# Substitutions in a nanobody designed against Mini-ribonuclease 3

The target is Mini-ribonuclease 3 from Bacillota.

Target sequence: METRMIPPLALAYIGDSVYELYIREKLLLSGVTNVRRLHGKAVGYVKAKAQAEGLRRIMDILTEEELNVVKRGRNAKSYTVPKNADVQDYRHATGLEALIGYLYLKGDTDRLMFLMEQLISNIDDEKKGE

Starting nanobody, numbered sequentially rather than by an antibody scheme: QVKLEESGGGSVQAGGSLRLSCAASGHTISTVGMGWFRQVPGKEREGVARISIRDGSTWYADSVRDRFTISQDNAKNTVYLQMNSLKLEDTAIYYCTLAVRPSPYSLVPIYVWGQGTQVTVSS

Predicted starting complex, target first:
Amino acid sequence: METRMIPPLALAYIGDSVYELYIREKLLLSGVTNVRRLHGKAVGYVKAKAQAEGLRRIMDILTEEELNVVKRGRNAKSYTVPKNADVQDYRHATGLEALIGYLYLKGDTDRLMFLMEQLISNIDDEKKGE
Amino acid sequence: QVKLEESGGGSVQAGGSLRLSCAASGHTISTVGMGWFRQVPGKEREGVARISIRDGSTWYADSVRDRFTISQDNAKNTVYLQMNSLKLEDTAIYYCTLAVRPSPYSLVPIYVWGQGTQVTVSS
């Protein structure tokens, strides 16, 4: 199956897991080894608002192909957003997750790694908060 | 073993310019990118600029966008940071970094760090 033919919500479904794995691995390697603290810190990085802010950090370095995947993910319609949640944050997070899933399934792991490293700041300093 | 040697730091008046250089020796085949971080003593380290080895794309922190330029010279295994319109808040220790993929299965690079070079901006 060609990766470009995968529906954007399926790409986002995979990308959600890949990004969570990335965040957990990065926190663990930065020295956060208490599982309760690891979970608490990871939630802060993977929530929709944080992902939307992360996407903004990288928008201007995306290729045309990558930007198209983000737009497809942002425009996908099919799931419930909590009534009091920011709809734009959830749409942007879905766009980011679709991009992550796309690059992962395509096997473009070097590009994926480069982009993910730009999504967050200060994660290497989480050890200091312990 | 990879080593990074920084140069070009020093003192400059606000509004001035400095150019940092970082030469890599013992370069690995698993390189993802090179970059610069900075740290004000007592504060968290922050990324400043990064360049992808794969395609030369660059990234800049919002605080330095349009003032700093990262570039590379592949023939010399060297990355540069041109710092223009320097401000007092740019005072920090600047570290060159090399992002290396430790295995084909890891999603997180490891960083090789230089020793750091002091940049001091005065009024």

Nothing here has been measured: the structures and all effects on binding are computed predictions.

Round 1. R50->E reverses a charge in the nanobody's CDR2, where the arginine lies against target Q118 and hydrogen bonds to it. The substitution is expected to reduce affinity sharply, so the starting design remains the current lead. No reliable complex emerges. A glutamate probably sits poorly so near the target's acidic E117.

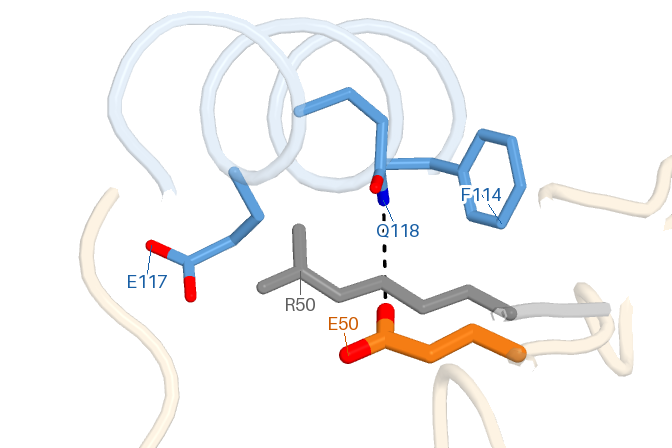
R50->E near target F114, E117 and Q118, with the old side chain gray, the new one orange and target residues blue. Each close-up shows one of several predicted models, with close polar atoms joined by dashes; the text follows the consensus of the predictions, so the two can differ.

Round 2. S57->R and T58->K add two positive charges to CDR2. The serine hydrogen bonds to target R111, while the threonine only grazes target I61. The calculation strongly disfavors the pair and cannot place the nanobody with confidence. Repulsion from target R111 is plausible, but this round cannot separate the two substitutions.

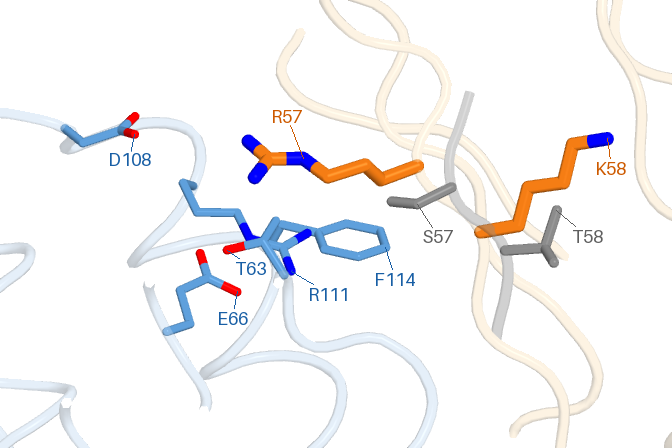
S57->R and T58->K, with target T63, E66, D108, R111 and F114.

Round 3. In CDR3, S106->N replaces a serine that hydrogen bonds to target E25. Affinity is expected to fall steeply. The binding mode becomes uncertain, and since asparagine can also donate a hydrogen bond, the trouble may be its larger size or different geometry.

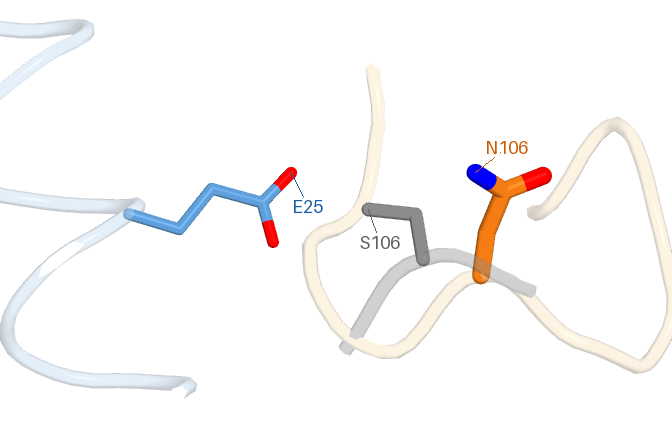
S106->N beside target E25.

Round 4. S52->M enlarges a CDR2 residue resting on target F114, and L107->G removes a CDR3 side chain that meets target L21, Y22 and M116. Together they are heavily disfavored, and the model settles on no arrangement. Glycine likely leaves a hydrophobic patch uncovered and loosens the loop, though crowding by the methionine could contribute.

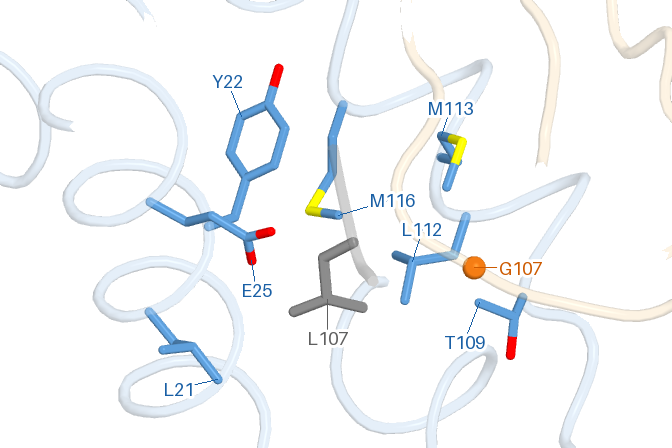
L107->G laid onto the earlier design's pose, with target L21, Y22, L112, M113 and M116.

Round 5. V108->H alters the CDR3 valine that lies along a target helix, touching its Y22, E25, K26 and L29. This is expected to reduce affinity greatly. There is no trustworthy structure to inspect, but a bigger, polar ring presumably cannot fit where the compact valine does.

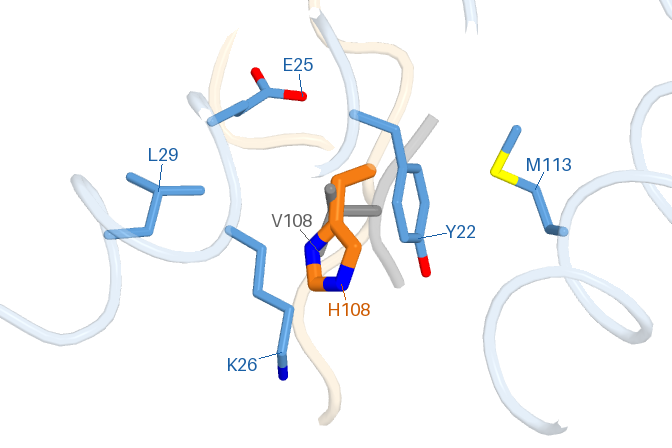
V108->H among target Y22, E25, K26, L29 and M113.

Round 6. Y111->F takes the hydroxyl off a CDR3 tyrosine that both leans on target E117 and hydrogen bonds to it. The calculation disfavors the change. Phenylalanine cannot make that bond, but with the variant's placement unresolved, it is unclear whether this is the cause.

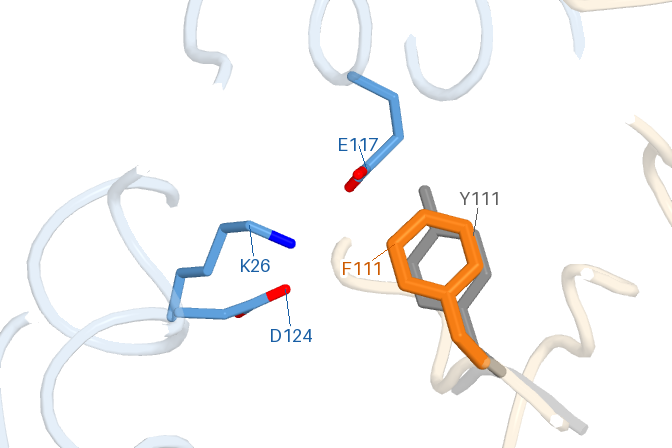
Y111->F, with target K26, E117 and D124.

Round 7. L107->T and P109->L both fall in CDR3, where the leucine contacts target L21, Y22 and M116 and the proline covers target M113 and E117. A large reduction in affinity is expected, and no convincing complex forms. Threonine may offer too little nonpolar surface, or the loop may need proline to hold its shape.

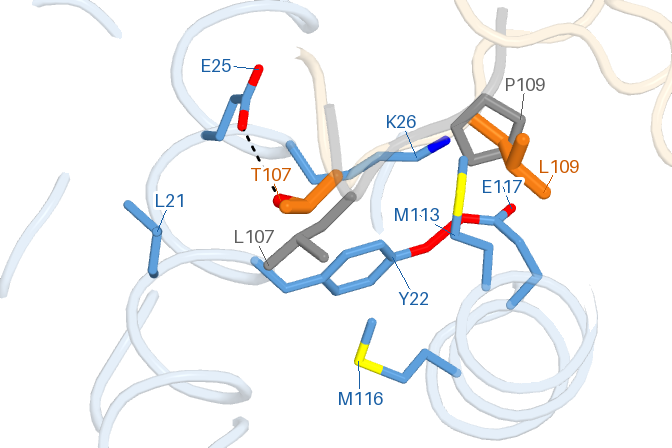
L107->T and P109->L, with target L21, Y22, M113, M116 and E117.

Round 8. R50->L and S106->K replace the nanobody's hydrogen bond partners for target Q118 and E25, respectively. The combination is strongly disfavored. Lysine might seem a good match for target E25, but the prediction is too uncertain to show a salt bridge. Each position has already fared badly when changed alone, so either could be responsible.

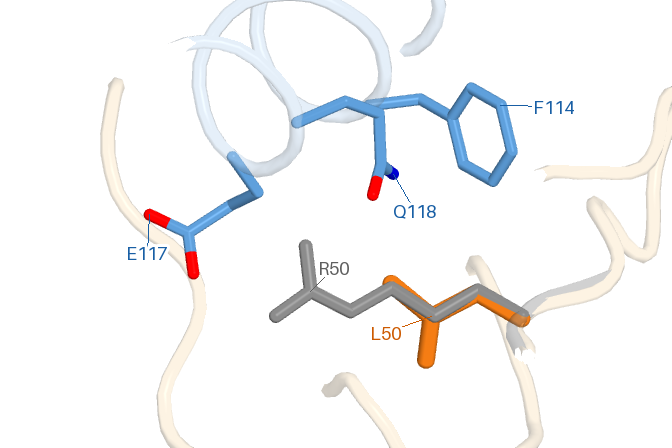
R50->L laid onto the earlier design's pose, with target F114, E117 and Q118.

Round 9. G33->S adds a small side chain in CDR1, where glycine makes no consistent contact with the target. It is expected to enhance affinity, and the variant becomes the current lead. The serine settles against target F114, and nanobody L107 gains contacts with target L112 and M113. Framework E44 is no longer close to the like-charged target D125, while nanobody S57 loses its hydrogen bond to target R111. The serine probably fills a small gap and subtly reseats the nanobody.

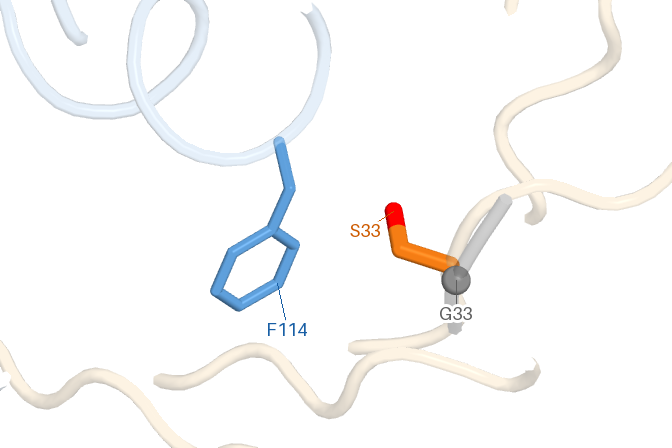
G33->S beside target F114.

Round 10. With S33 carried forward, L107->E puts a charge where the leucine now meets target Y104, L112, M113 and M116. The calculation disfavors it. Glutamate only skims the target, and nanobody R101 slips off target T109. New contacts, from framework F37 to target S121 and from nanobody P109 to target K26 by a backbone hydrogen bond, do not compensate. This largely nonpolar patch likely makes a carboxylate costly to bury.

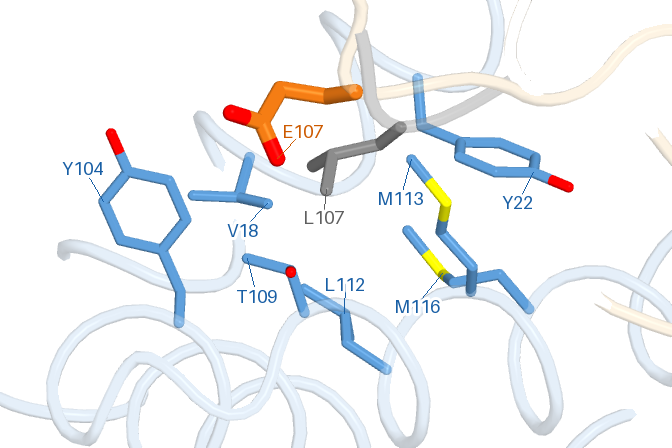
L107->E, with target Y22, Y104, L112, M113 and M116.

Round 11. W59->Y shrinks a CDR2 aromatic that lies across target R57, I61 and Q118 and hydrogen bonds to the backbone of that arginine. The substitution is expected to reduce affinity. Tyrosine keeps target I61 and Q118 but loses both interactions with target R57, and nanobody L107 comes away from target M113 and M116. The indole seems to supply a breadth and a donor position that the phenol cannot match.

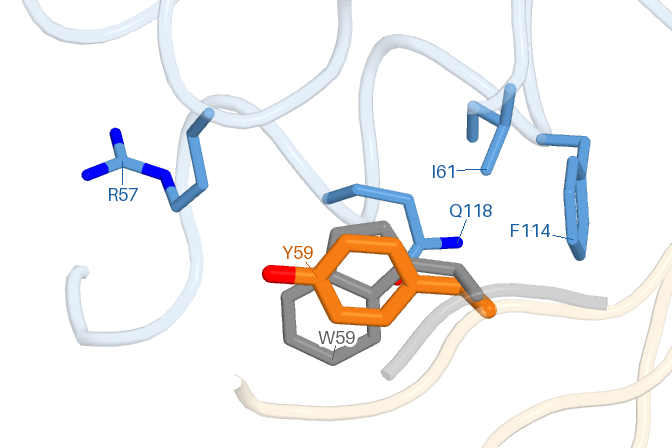
W59->Y, with target R57, I61, F114 and Q118.

Round 12. S57->R now comes alone, at a serine that only brushes target R111 and F114 in the current lead. It is strongly disfavored by the calculation. The new arginine ends up close to target R111, and nanobody L107 loses target M113 and M116, although nanobody R54 gains a salt bridge to target D110. Repulsion between like charges is the likely cause, which would also fit round 2.

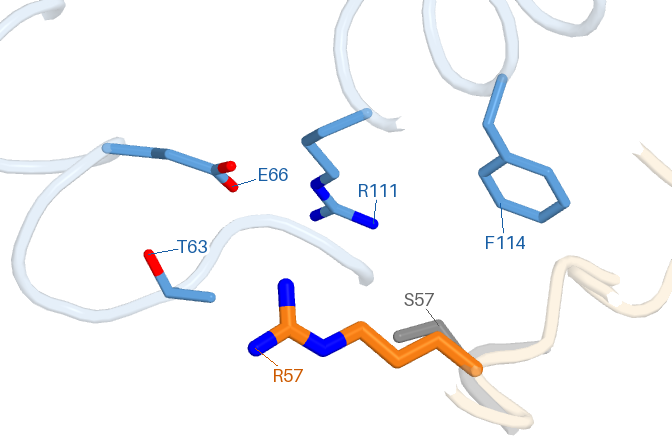
S57->R, with target T63, E66, R111 and F114.

Round 13. R101->Y and P109->F bring two aromatics into CDR3. The arginine forms a salt bridge with target D110 and touches target T109 and M113, while the proline sits on target M113 and E117. The pair is expected to reduce affinity severely, leaving no dependable model of the complex. Loss of the charge pair and excess bulk in place of proline are both reasonable suspects.

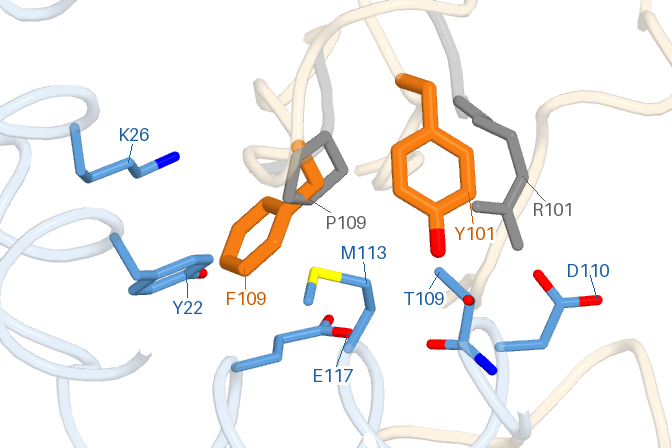
R101->Y and P109->F, with target T109, D110, M113 and E117.

Round 14. R50->Y and S52->N change CDR2 around target F114. The serine rests on that ring, and the arginine now makes only glancing contact with it and with target Q118. The calculation disfavors this by a wide margin and finds no clear orientation. The new side chains may crowd the ring, or the arginine's charge may matter more than its light contacts suggest.

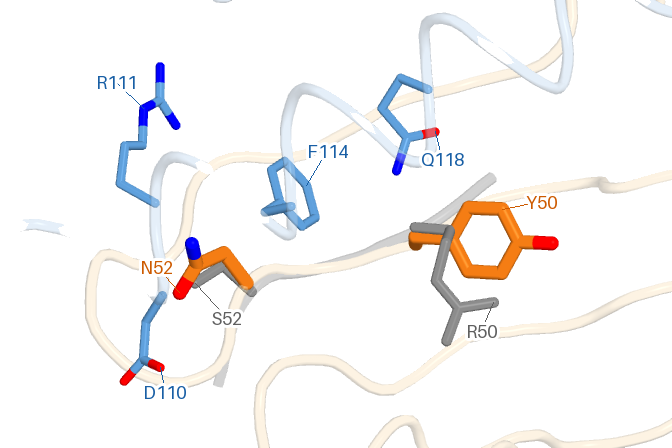
R50->Y and S52->N, with target D110, R111, F114 and Q118.

Round 15. R54->S replaces a CDR2 arginine paired with target D108, and Y111->R replaces the tyrosine hydrogen bonded to target E117. Reduced affinity is expected. The new arginine forms a salt bridge with target D124, but the serine hardly reaches target D110. Elsewhere, nanobody S106 loses its bond to target E25, and nanobody L107 loses target L112. The new salt bridge may come at the price of displacing CDR3, though neither substitution is tested alone.

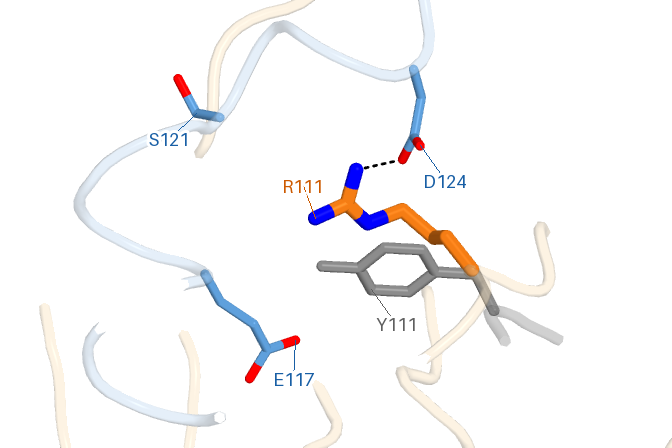
Y111->R, with target E117, S121 and D124.

Round 16. R54->K changes the same partner of target D108, and P102->V changes a CDR3 proline with no persistent target contact. The calculation favors the pair, and both join S33 in the current lead. Lysine lies against target D110 in place of the old salt bridge, while valine makes no steady contact either. Nanobody R101 and P109 lose their contacts with target T109 and E117, respectively. These contacts do not explain the gain, and neither substitution can be credited alone.

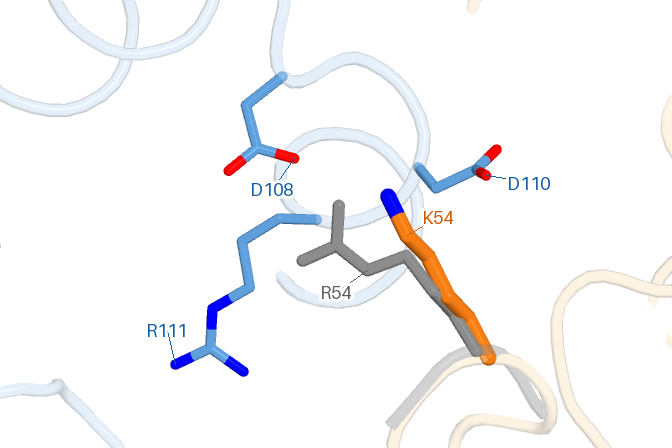
R54->K, with target D108, D110 and R111.

Round 17. Y111->I puts a branched aliphatic residue in place of the tyrosine that contacts target E117 and hydrogen bonds to it. Predicted affinity is essentially unchanged, so the current lead keeps tyrosine. Isoleucine lightly touches target K26 and D124, and nanobody R50 gains contact with target Q118. The tyrosine's hydrogen bond thus appears dispensable in this background, which leaves the phenylalanine result of round 6 unexplained.

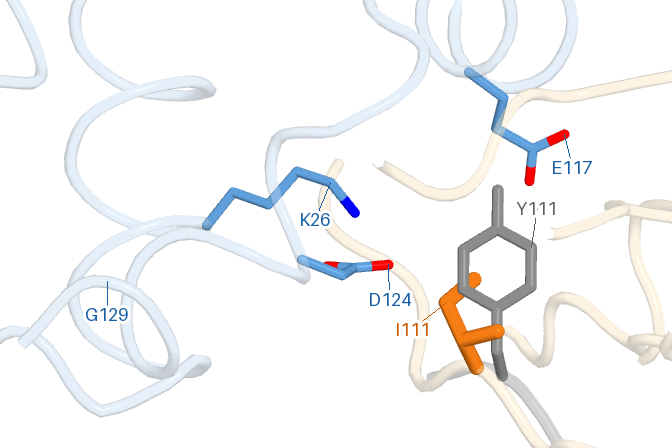
Y111->I, with target K26, E117, D124 and G129.

The best design overall carries G33->S, R54->K and P102->V. The calculation strongly favors it over the start and predicts its interface with confidence.

Final nanobody: QVKLEESGGGSVQAGGSLRLSCAASGHTISTVSMGWFRQVPGKEREGVARISIKDGSTWYADSVRDRFTISQDNAKNTVYLQMNSLKLEDTAIYYCTLAVRVSPYSLVPIYVWGQGTQVTVSS

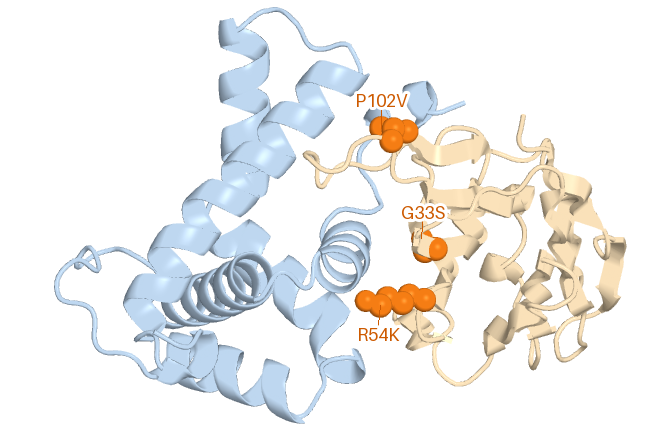
The final complex, with the target pale blue, the nanobody pale orange and the side chains that differ from the start as orange spheres.

Against this target, the predictions favor a CDR3 that lays nonpolar side chains on the helices: L107 on target L112 and M113, V108 on target Y22, E25 and K26, and P109 on target M113. Around target F114 they favor small residues, S33 and S52, and G33->S is the only gain traceable to a single substitution. At nanobody position 59, tryptophan is preferred to tyrosine for spanning target R57, I61 and Q118.

Polar partners complete the modelled interface. Nanobody S106 hydrogen bonds to target E25, R101 pairs with target D110, and R50 pairs with target E117, which also accepts a hydrogen bond from S33. Framework D62 and R65 form salt bridges with target R56 and D60. Every lead keeps a positive residue at nanobody position 54, while position 111 takes tyrosine or isoleucine about equally well.

The calculation disfavors arginine beside target R111, glutamate at nanobody position 50 or 107, and the larger replacements tried at S106 and V108. It tends to favor designs that keep L107 seated on its hydrophobic patch, even over variants that gain a salt bridge elsewhere.